User: The target is YurZ, an alkylhydroperoxidase/carboxymuconolactone decarboxylase family protein from Streptosporangiaceae. Where does this antibody Fv sit on it?

Target: MSADDLREVLRFIAYDSGYPAALAALARLTDLEREHALPAPTGQGHEVNANGTGSPIPEPMRQAVAALDAPFGIYMDLQSRMRADMRLLSVRERTFITMTVDVLFQTLQESFRAHLMRALGAGATPEEARAVVRFSTQFGMTKAWRAMHVLDALLTELGTARG

Starting Fv: VH: QVQLKESGPGLVAPSQSLSITCTVSGFSLTDHAINWVRQPPEKGLEWLGMIWYDGITLYNSALKSRLSITKDNSKSQVFLKMNSLQTDDTARYYCAMGGWYLPIRYWGQGTLVTVSA VL: NIMMTQSPSSLAVSAGEKVTMSCKSSQSLFYEEDEINYLAWYQQKPGQSPKLLIYWASFRFSGVPDRFTGSGSGTDFTLTINSVQTEDLAVYYCHQSWGEPTFGGGTKLEIK

The two are predicted to dock like this:
Amino acid sequence: MSADDLREVLRFIAYDSGYPAALAALARLTDLEREHALPAPTGQGHEVNANGTGSPIPEPMRQAVAALDAPFGIYMDLQSRMRADMRLLSVRERTFITMTVDVLFQTLQESFRAHLMRALGAGATPEEARAVVRFSTQFGMTKAWRAMHVLDALLTELGTARG
Amino acid sequence: QVQLKESGPGLVAPSQSLSITCTVSGFSLTDHAINWVRQPPEKGLEWLGMIWYDGITLYNSALKSRLSITKDNSKSQVFLKMNSLQTDDTARYYCAMGGWYLPIRYWGQGTLVTVSA
Amino acid sequence: NIMMTQSPSSLAVSAGEKVTMSCKSSQSLFYEEDEINYLAWYQQKPGQSPKLLIYWASFRFSGVPDRFTGSGSGTDFTLTINSVQTEDLAVYYCHQSWGEPTFGGGTKLEIK
Repeated sequence: MSADDLREVLRFIAYDSGYPAALAALARLTDLEREHALPAPTGQGHEVNANGTGSPIPEPMRQAVAALDAPFGIYMDLQSRMRADMRLLSVRERTFITMTVDVLFQTLQESFRAHLMRALGAGATPEEARAVVRFSTQFGMTKAWRAMHVLDALLTELGTARG
Repeated sequence: QVQLKESGPGLVAPSQSLSITCTVSGFSLTDHAINWVRQPPEKGLEWLGMIWYDGITLYNSALKSRLSITKDNSKSQVFLKMNSLQTDDTARYYCAMGGWYLPIRYWGQGTLVTVSA
Repeated sequence: NIMMTQSPSSLAVSAGEKVTMSCKSSQSLFYEEDEINYLAWYQQKPGQSPKLLIYWASFRFSGVPDRFTGSGSGTDFTLTINSVQTEDLAVYYCHQSWGEPTFGGGTKLEIK
């Protein structure tokens, strides 16, 4: 994973974690790169696309949010499209990252479920999804334990065999 | 075990309002969305609306003016109200668990509502 | 609204035969960013509630026999029953959940 990839991870997670946390992580990443004489970012493959063409948010959710406040719906859709065009990360990688953020912030209802479902749709296995949650234990065992309950319930309920 | 059970009036006169209660068990309404779907006799399925775990509602655009979906999380109940019934509103009415990423996957047995003078 | 068109409206086959049925949507149900088609297949046996068979075009729901397979992407989808059994007598509906949820008109399967 290159210096450019790591920065795309931080740009990608800011949607879920908030910009202050992502910025703090970027500053710390920069310090570590200096301390260990690691390769600098090149900017290659980085694009900020304010005019992204796809939205990962299904129409019913967009309509429901817009009914509460139309400008909020526009902002949410714009940020989602911008994030969807971050091409250094695969759909699978993006979903594993966002699942981890959901564990840390305990957004375990629709957000975690949506990200898990996207991971499975992009070819992730149930065991890989469990591995992501196990990795999260080092950031808080109780948080990860709650996420494992949600994950196990969903995997058991839906089945994951292709046909 | 996930269960949903509809309870409705059976027979209703035209121009009256319909009220149906969906009682759920085996899951929490704070975690899952509930859909309402109807099926006229010998016809296909028509989605009526849904209520999300946080209370946000979405309705079939052709029927929106006549529909209201509410819930009581503490009683594990979801309520469908439909105004100004006509005979073509005769159908079996189902409640079902599912969201937009998560498919509709558990259905109640449905309750038959007949609109007749 | 997204219109869902199923064909044929009905068919009759002998037990053990392979059956295919079609579902077409008026717009794409595939989102490249998700790599998901927002299409499901339901089975409704006589006198029963619908039951989920296939979600996201090709994933079998828990407990669904492996003779049921879903395929297709975008606007064209197929449900296949590889060796029909007498208990498969039902109407089959496709359903999309990307837009305002809509069902197809159904395909009635009869066993000779």

Reply: It spans several helices and adjoining loops, including the target's Pro56–Ala64 and Gln109–Arg118 stretches. The structures are computed, so every effect on binding is a prediction rather than a measurement. HC and LC mark the antibody's heavy and light chains, each numbered sequentially.

User: What does HC Ile56→Val/LC Glu32→Asp do?

Reply: Predicted binding is about unchanged, and the starting design stays. HC Ile56 in CDR-H2 rests against target Ala64 and Leu68, while LC Glu32 in CDR-L1 grazes target Val91. The variant cannot be placed reliably, so the shorter side chains' contacts are unknown.

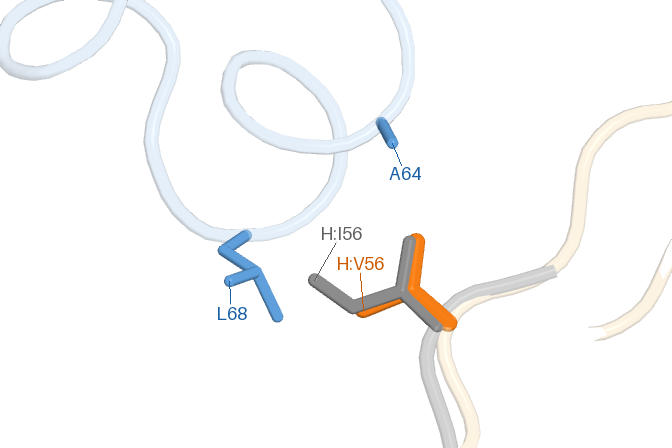
HC Ile56→Val beside target Ala64 and Leu68, with the old side chain gray, the new one orange and target residues blue. Dashes in these pictures mark polar contacts in a single prediction; some don't hold up in repeat predictions, and the text doesn't count them.

User: And LC Glu35→Asp?

Reply: It is a predicted gain and becomes the best design so far. Both acids touch target Val91 from CDR-L1. Elsewhere, LC Tyr31 gains a hydrogen bond to target Ser80, while HC Tyr101 loses one to target Arg118. The shorter side chain may help its loop settle against the target.

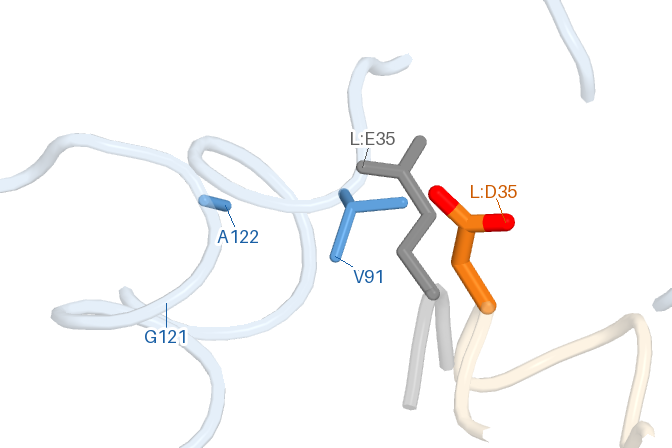
LC Glu35→Asp near target Val91, Gly121 and Ala122.

User: What about LC Tyr31→Asp/LC Glu33→Asn/LC Trp98→Phe?

Reply: This variant is far less likely to bind, by the model. Beforehand, LC Tyr31 lies along target Ser55–Pro58, LC Glu33 forms a salt bridge with target Arg83, and LC Trp98 in CDR-L3 meets target Pro56 and Pro58. Losing a ring and a charge pair could matter, but no dependable structure emerges and the edits cannot be separated.

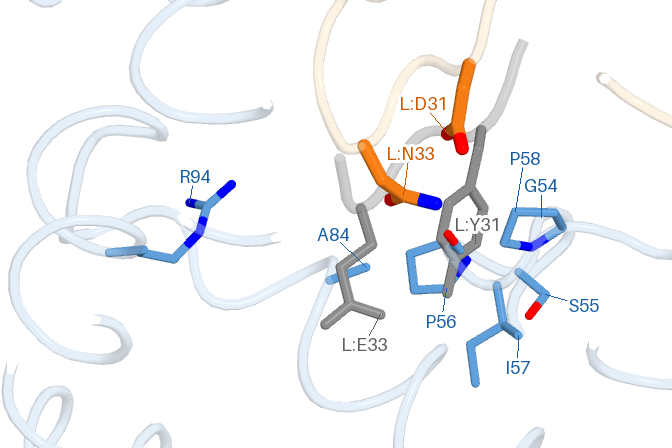
LC Glu33→Asn and LC Tyr31→Asp with target Gly54–Pro58, Ala84 and Arg94.

User: How does HC Trp100→Phe/LC Asp34→Glu fare?

Reply: It gives a predicted loss. In CDR-H3, HC Phe100 still covers target Pro60, Met61 and Ala64, and in CDR-L1, LC Glu34 keeps the salt bridge to target Arg118. However, LC Tyr31 loses contact with target Ile57 and Pro58 and its bond to Ser80, so the cost may be indirect.

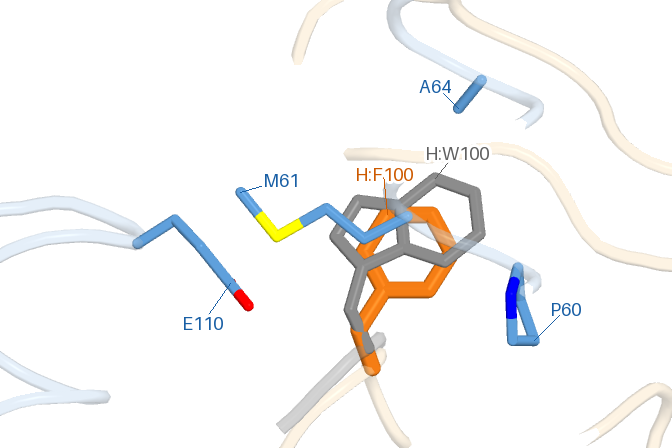
HC Trp100→Phe among target Pro60, Met61, Ala64 and Glu110.

User: And LC Trp98→Phe alone?

Reply: The result is a large predicted loss. The tryptophan lies against target Pro56 and Pro58 and bonds backbone to backbone with target Glu59. A smaller ring may fit poorly in these particular surroundings, though the variant's placement is too uncertain to show it.

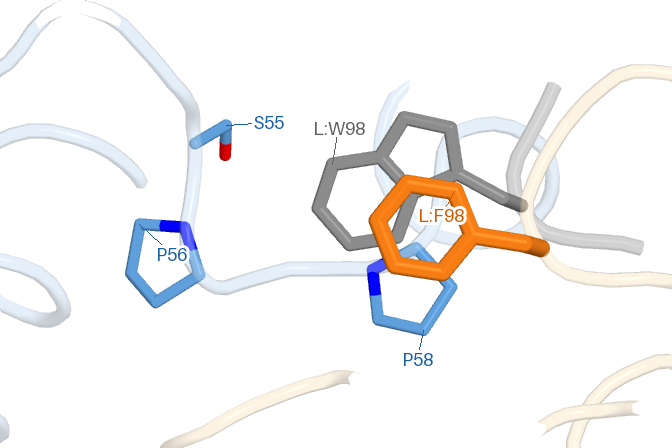
LC Trp98→Phe beside target Ser55, Pro56 and Pro58.

User: What happens with HC Ile56→Leu/LC Glu32→Ser?

Reply: By the model, binding becomes much less likely. In the best design so far, HC Ile56 contacts target Ala64 and Leu68, and LC Glu32 hydrogen-bonds to target Ser55. Altered branching or shorter reach could disturb these contacts, but there is no trustworthy new structure to check.

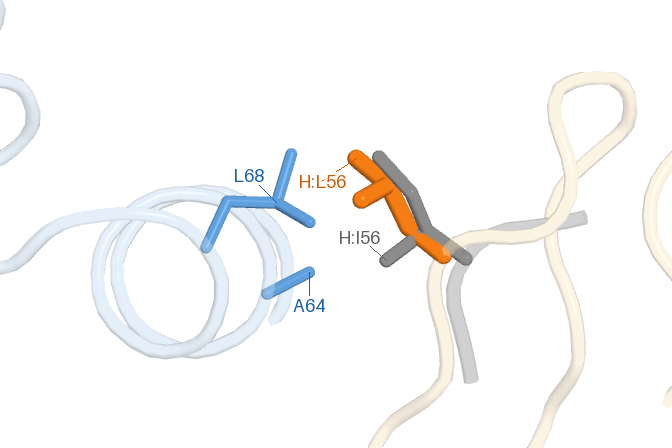
HC Ile56→Leu next to target Ala64 and Leu68.

User: What about HC Trp100→Phe by itself?

Reply: Predicted binding holds level, and the edit is not kept. Phenylalanine covers the same target Pro60, Met61 and Ala64, and its backbone adds a hydrogen bond to target Glu110. The smaller ring seems sufficient, suggesting that the earlier paired loss involves LC Asp34→Glu in that setting.

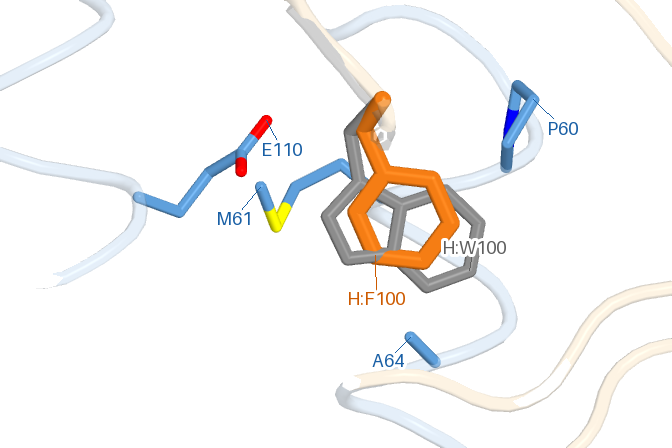
HC Trp100→Phe with target Pro60, Met61, Ala64 and Glu110.

User: And HC Asp31→Trp/HC Tyr106→Lys/LC Trp98→Met?

Reply: Together they bring a large predicted loss. Before the edits, the HC Asp31 backbone in CDR-H1 bonds to target Arg113, HC Tyr106 in CDR-H3 bonds to target Glu157, and LC Trp98 meets the target's prolines. Removing rings or adding bulk might be responsible, but the new arrangement is unresolved.

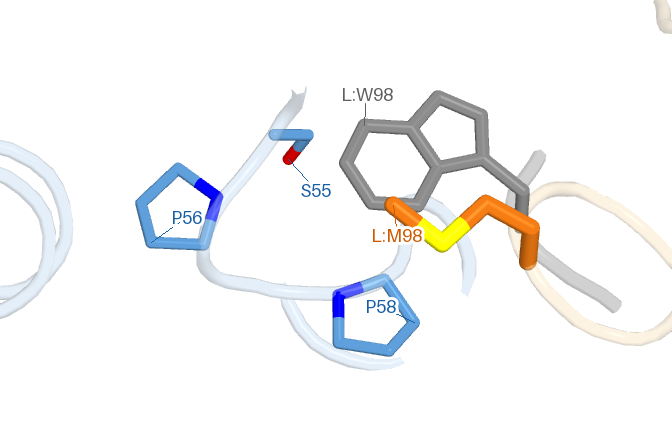
LC Trp98→Met near target Ser55, Pro56 and Pro58.

User: What does LC Ile36→Val do?

Reply: It makes little predicted difference and is set aside. Isoleucine reaches from CDR-L1 to target Arg118, whereas the shorter valine has no consistent partner. That contact appears dispensable here.

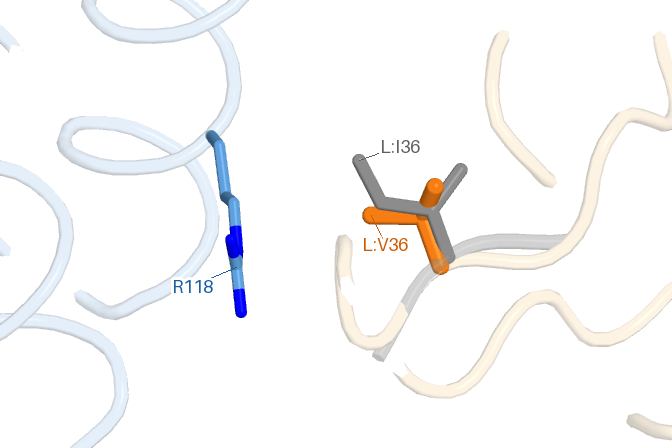
LC Ile36→Val beside target Arg118.

User: How about HC Trp100→Phe/LC Trp98→Phe?

Reply: The pair is more likely to bind, by the model, and becomes the best design so far. LC Phe98 retains the tryptophan's contacts with target Pro56, Pro58 and Glu59. HC Phe100 keeps target Pro60 and Met61 but trades Ala64 for Pro58, and the backbones of HC Phe100 and HC Tyr101 gain bonds to target Glu110.

Alone, one edit is neutral and the other a large predicted loss. Both rings now meet target Pro58, so shrinking them together may let the two loops settle jointly around it.

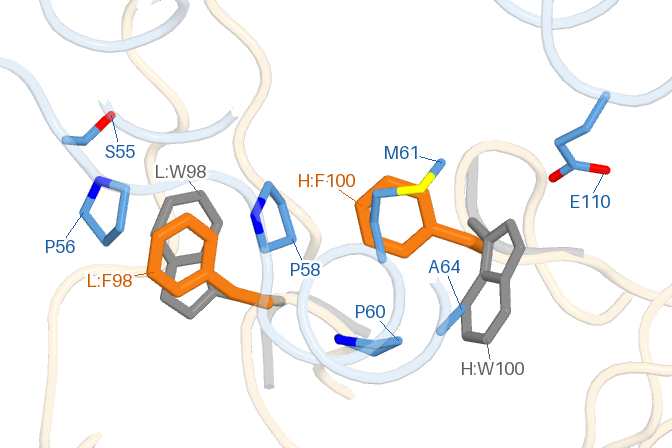
LC Trp98→Phe and HC Trp100→Phe around target Pro56, Pro58, Pro60, Met61 and Glu110.

User: What comes of HC Asp31→Leu/LC Phe61→Tyr/LC Ser62→Tyr?

Reply: A predicted loss follows. HC Leu31 touches target Gln109 in place of the backbone bond to Arg113. In CDR-L2, either ring at LC position 61 only brushes the target, while LC Tyr62 meets target Leu158 and Gly159 but lacks serine's bond to the Glu157 backbone. Some CDR-H3 bonds to target Glu110 also disappear, so the new packing may not repay the lost hydrogen bonding.

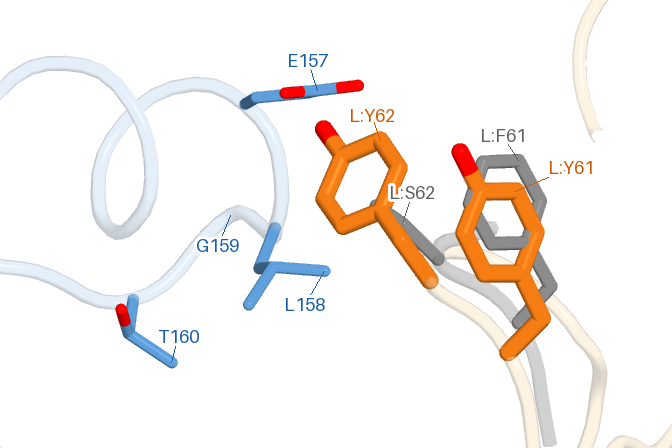
LC Ser62→Tyr and LC Phe61→Tyr along target Glu157–Thr160.

User: And LC Tyr55→Asn/LC Ser58→Thr/LC Arg60→Asn?

Reply: The model makes this variant less likely to bind. Framework residue LC Tyr55 leans on target Met117, a contact asparagine loses. The other two positions, in CDR-L2, have no lasting target contact before or after. The missing ring is a plausible cause, although HC Phe100 and HC Tyr101 also lose their bonds to target Glu110.

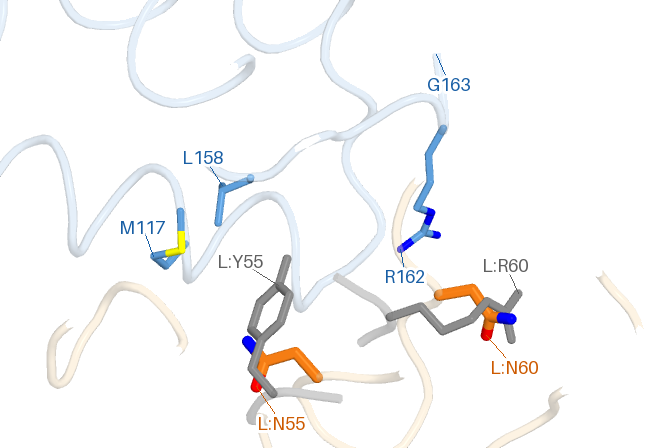
LC Tyr55→Asn and LC Arg60→Asn with target Met117, Leu158, Arg162 and Gly163.

User: What about HC His32→Ser/LC Glu33→Lys?

Reply: The predicted loss is large. HC His32 in CDR-H1 sits against target Arg113, while LC Glu33 bonds to target Ser80 and pairs with Arg83. Lysine could repel that arginine, and serine offers less surface than histidine. Both explanations are inferences, since the variant has no reliable placement.

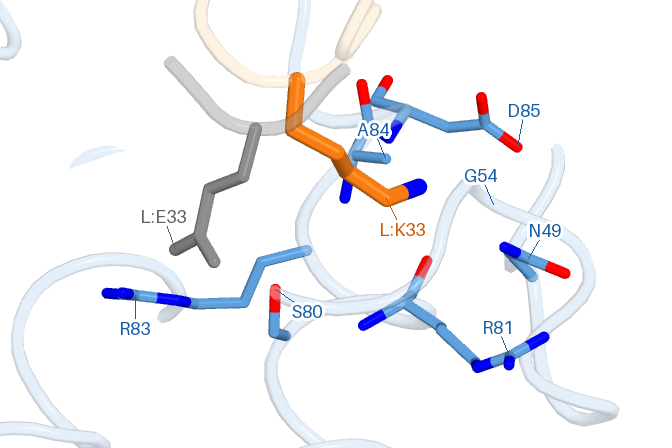
LC Glu33→Lys, laid onto the earlier design's pose, near target Ser80, Arg81, Arg83 and Asp85.

User: How does HC Tyr101→Leu/LC Asp34→Glu/LC Phe59→Asp fare?

Reply: It yields a predicted gain and is now the best design so far. HC Leu101 preserves tyrosine's contacts with target Met61, Glu110 and Ala114, so a ring seems unnecessary there. LC Glu34 keeps a backbone bond to target Arg118 but no longer rests against it, and LC Asp59 in CDR-L2 only skims target Gly121, which phenylalanine covered.

HC Trp52 and HC Tyr53 gain contact with target Glu110, the tryptophan also through a hydrogen bond. A closer fit there may explain the gain, but no single edit can be credited.

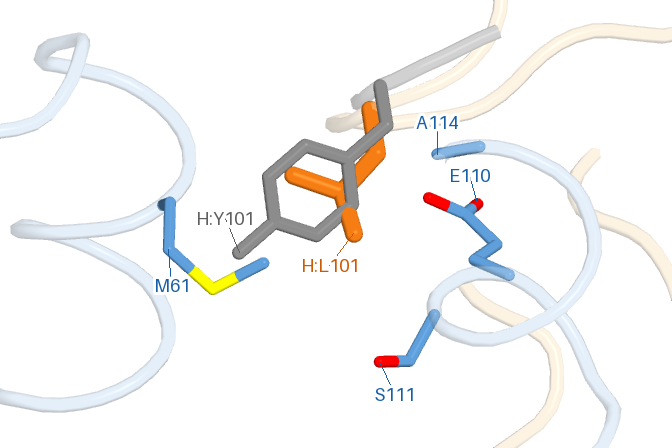
HC Tyr101→Leu among target Met61, Glu110, Ser111 and Ala114.

User: And HC Leu58→Ala/LC Glu33→Asn/LC Ile36→Val?

Reply: By the model, this variant is far less likely to bind. In CDR-H2, HC Ala58 keeps target Pro60 but loses Gln63. LC Asn33 still touches target Arg83, without the salt bridge, and LC Val36 still reaches target Arg118. Since the valine edit alone is neutral in an earlier design, the other two are likelier causes.

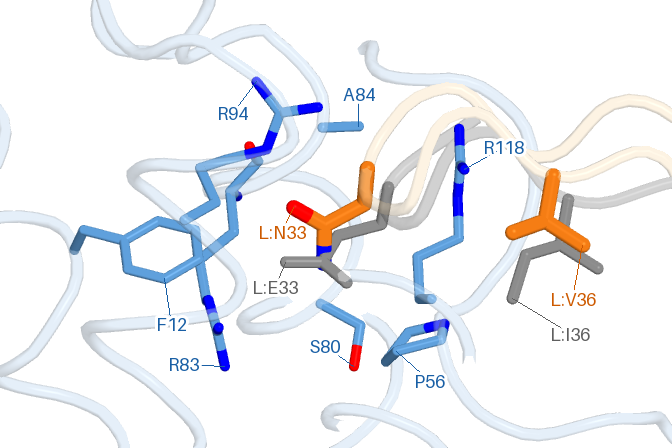
LC Glu33→Asn and LC Ile36→Val with target Ser80, Arg83, Arg94 and Arg118.

User: Which design is best overall?

Reply: It carries HC Trp100→Phe/HC Tyr101→Leu/LC Asp34→Glu/LC Glu35→Asp/LC Phe59→Asp/LC Trp98→Phe. It is a large predicted gain over the start, with moderate confidence in its modelled interface.

Final Fv: VH: QVQLKESGPGLVAPSQSLSITCTVSGFSLTDHAINWVRQPPEKGLEWLGMIWYDGITLYNSALKSRLSITKDNSKSQVFLKMNSLQTDDTARYYCAMGGFLLPIRYWGQGTLVTVSA VL: NIMMTQSPSSLAVSAGEKVTMSCKSSQSLFYEEEDINYLAWYQQKPGQSPKLLIYWASDRFSGVPDRFTGSGSGTDFTLTINSVQTEDLAVYYCHQSFGEPTFGGGTKLEIK

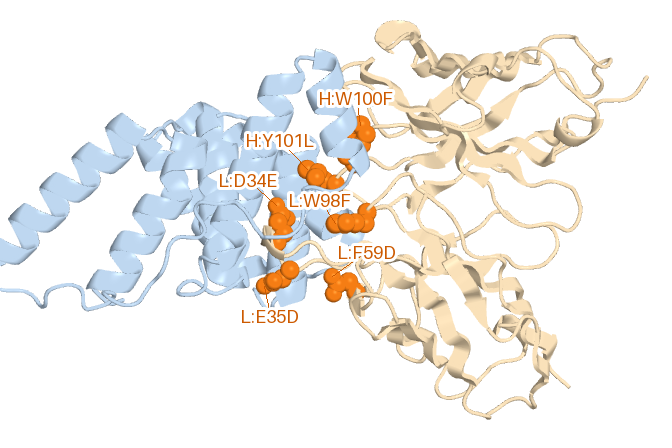
The final complex, with the target pale blue, the binder pale orange and side chains that differ from the start as orange spheres.

User: What does this target want from a binder?

Reply: The predictions favor aromatic rings around target Pro56, Pro58 and Pro60, supplied by LC Tyr31, LC Phe98 and HC Phe100, with the phenylalanines introduced together. They favor hydrophobic packing on target Met61 and Ala114, for which HC Leu101 suffices, and hydrogen bonds to target Glu110 from HC Trp52 and the CDR-H3 backbone. In CDR-L1, they favor LC Glu33 facing target Arg83 and the short LC Asp35 beside target Val91.

They argue against replacing LC Trp98 with phenylalanine alone. Less firmly, because the evidence comes from combined edits, they discourage neutralizing or reversing LC Glu33, removing the rings of LC Tyr31 or LC Tyr55, trimming HC Leu58 and enlarging LC Ser62. Neighboring edits are best judged together, since an edit's predicted effect can reverse with its partner.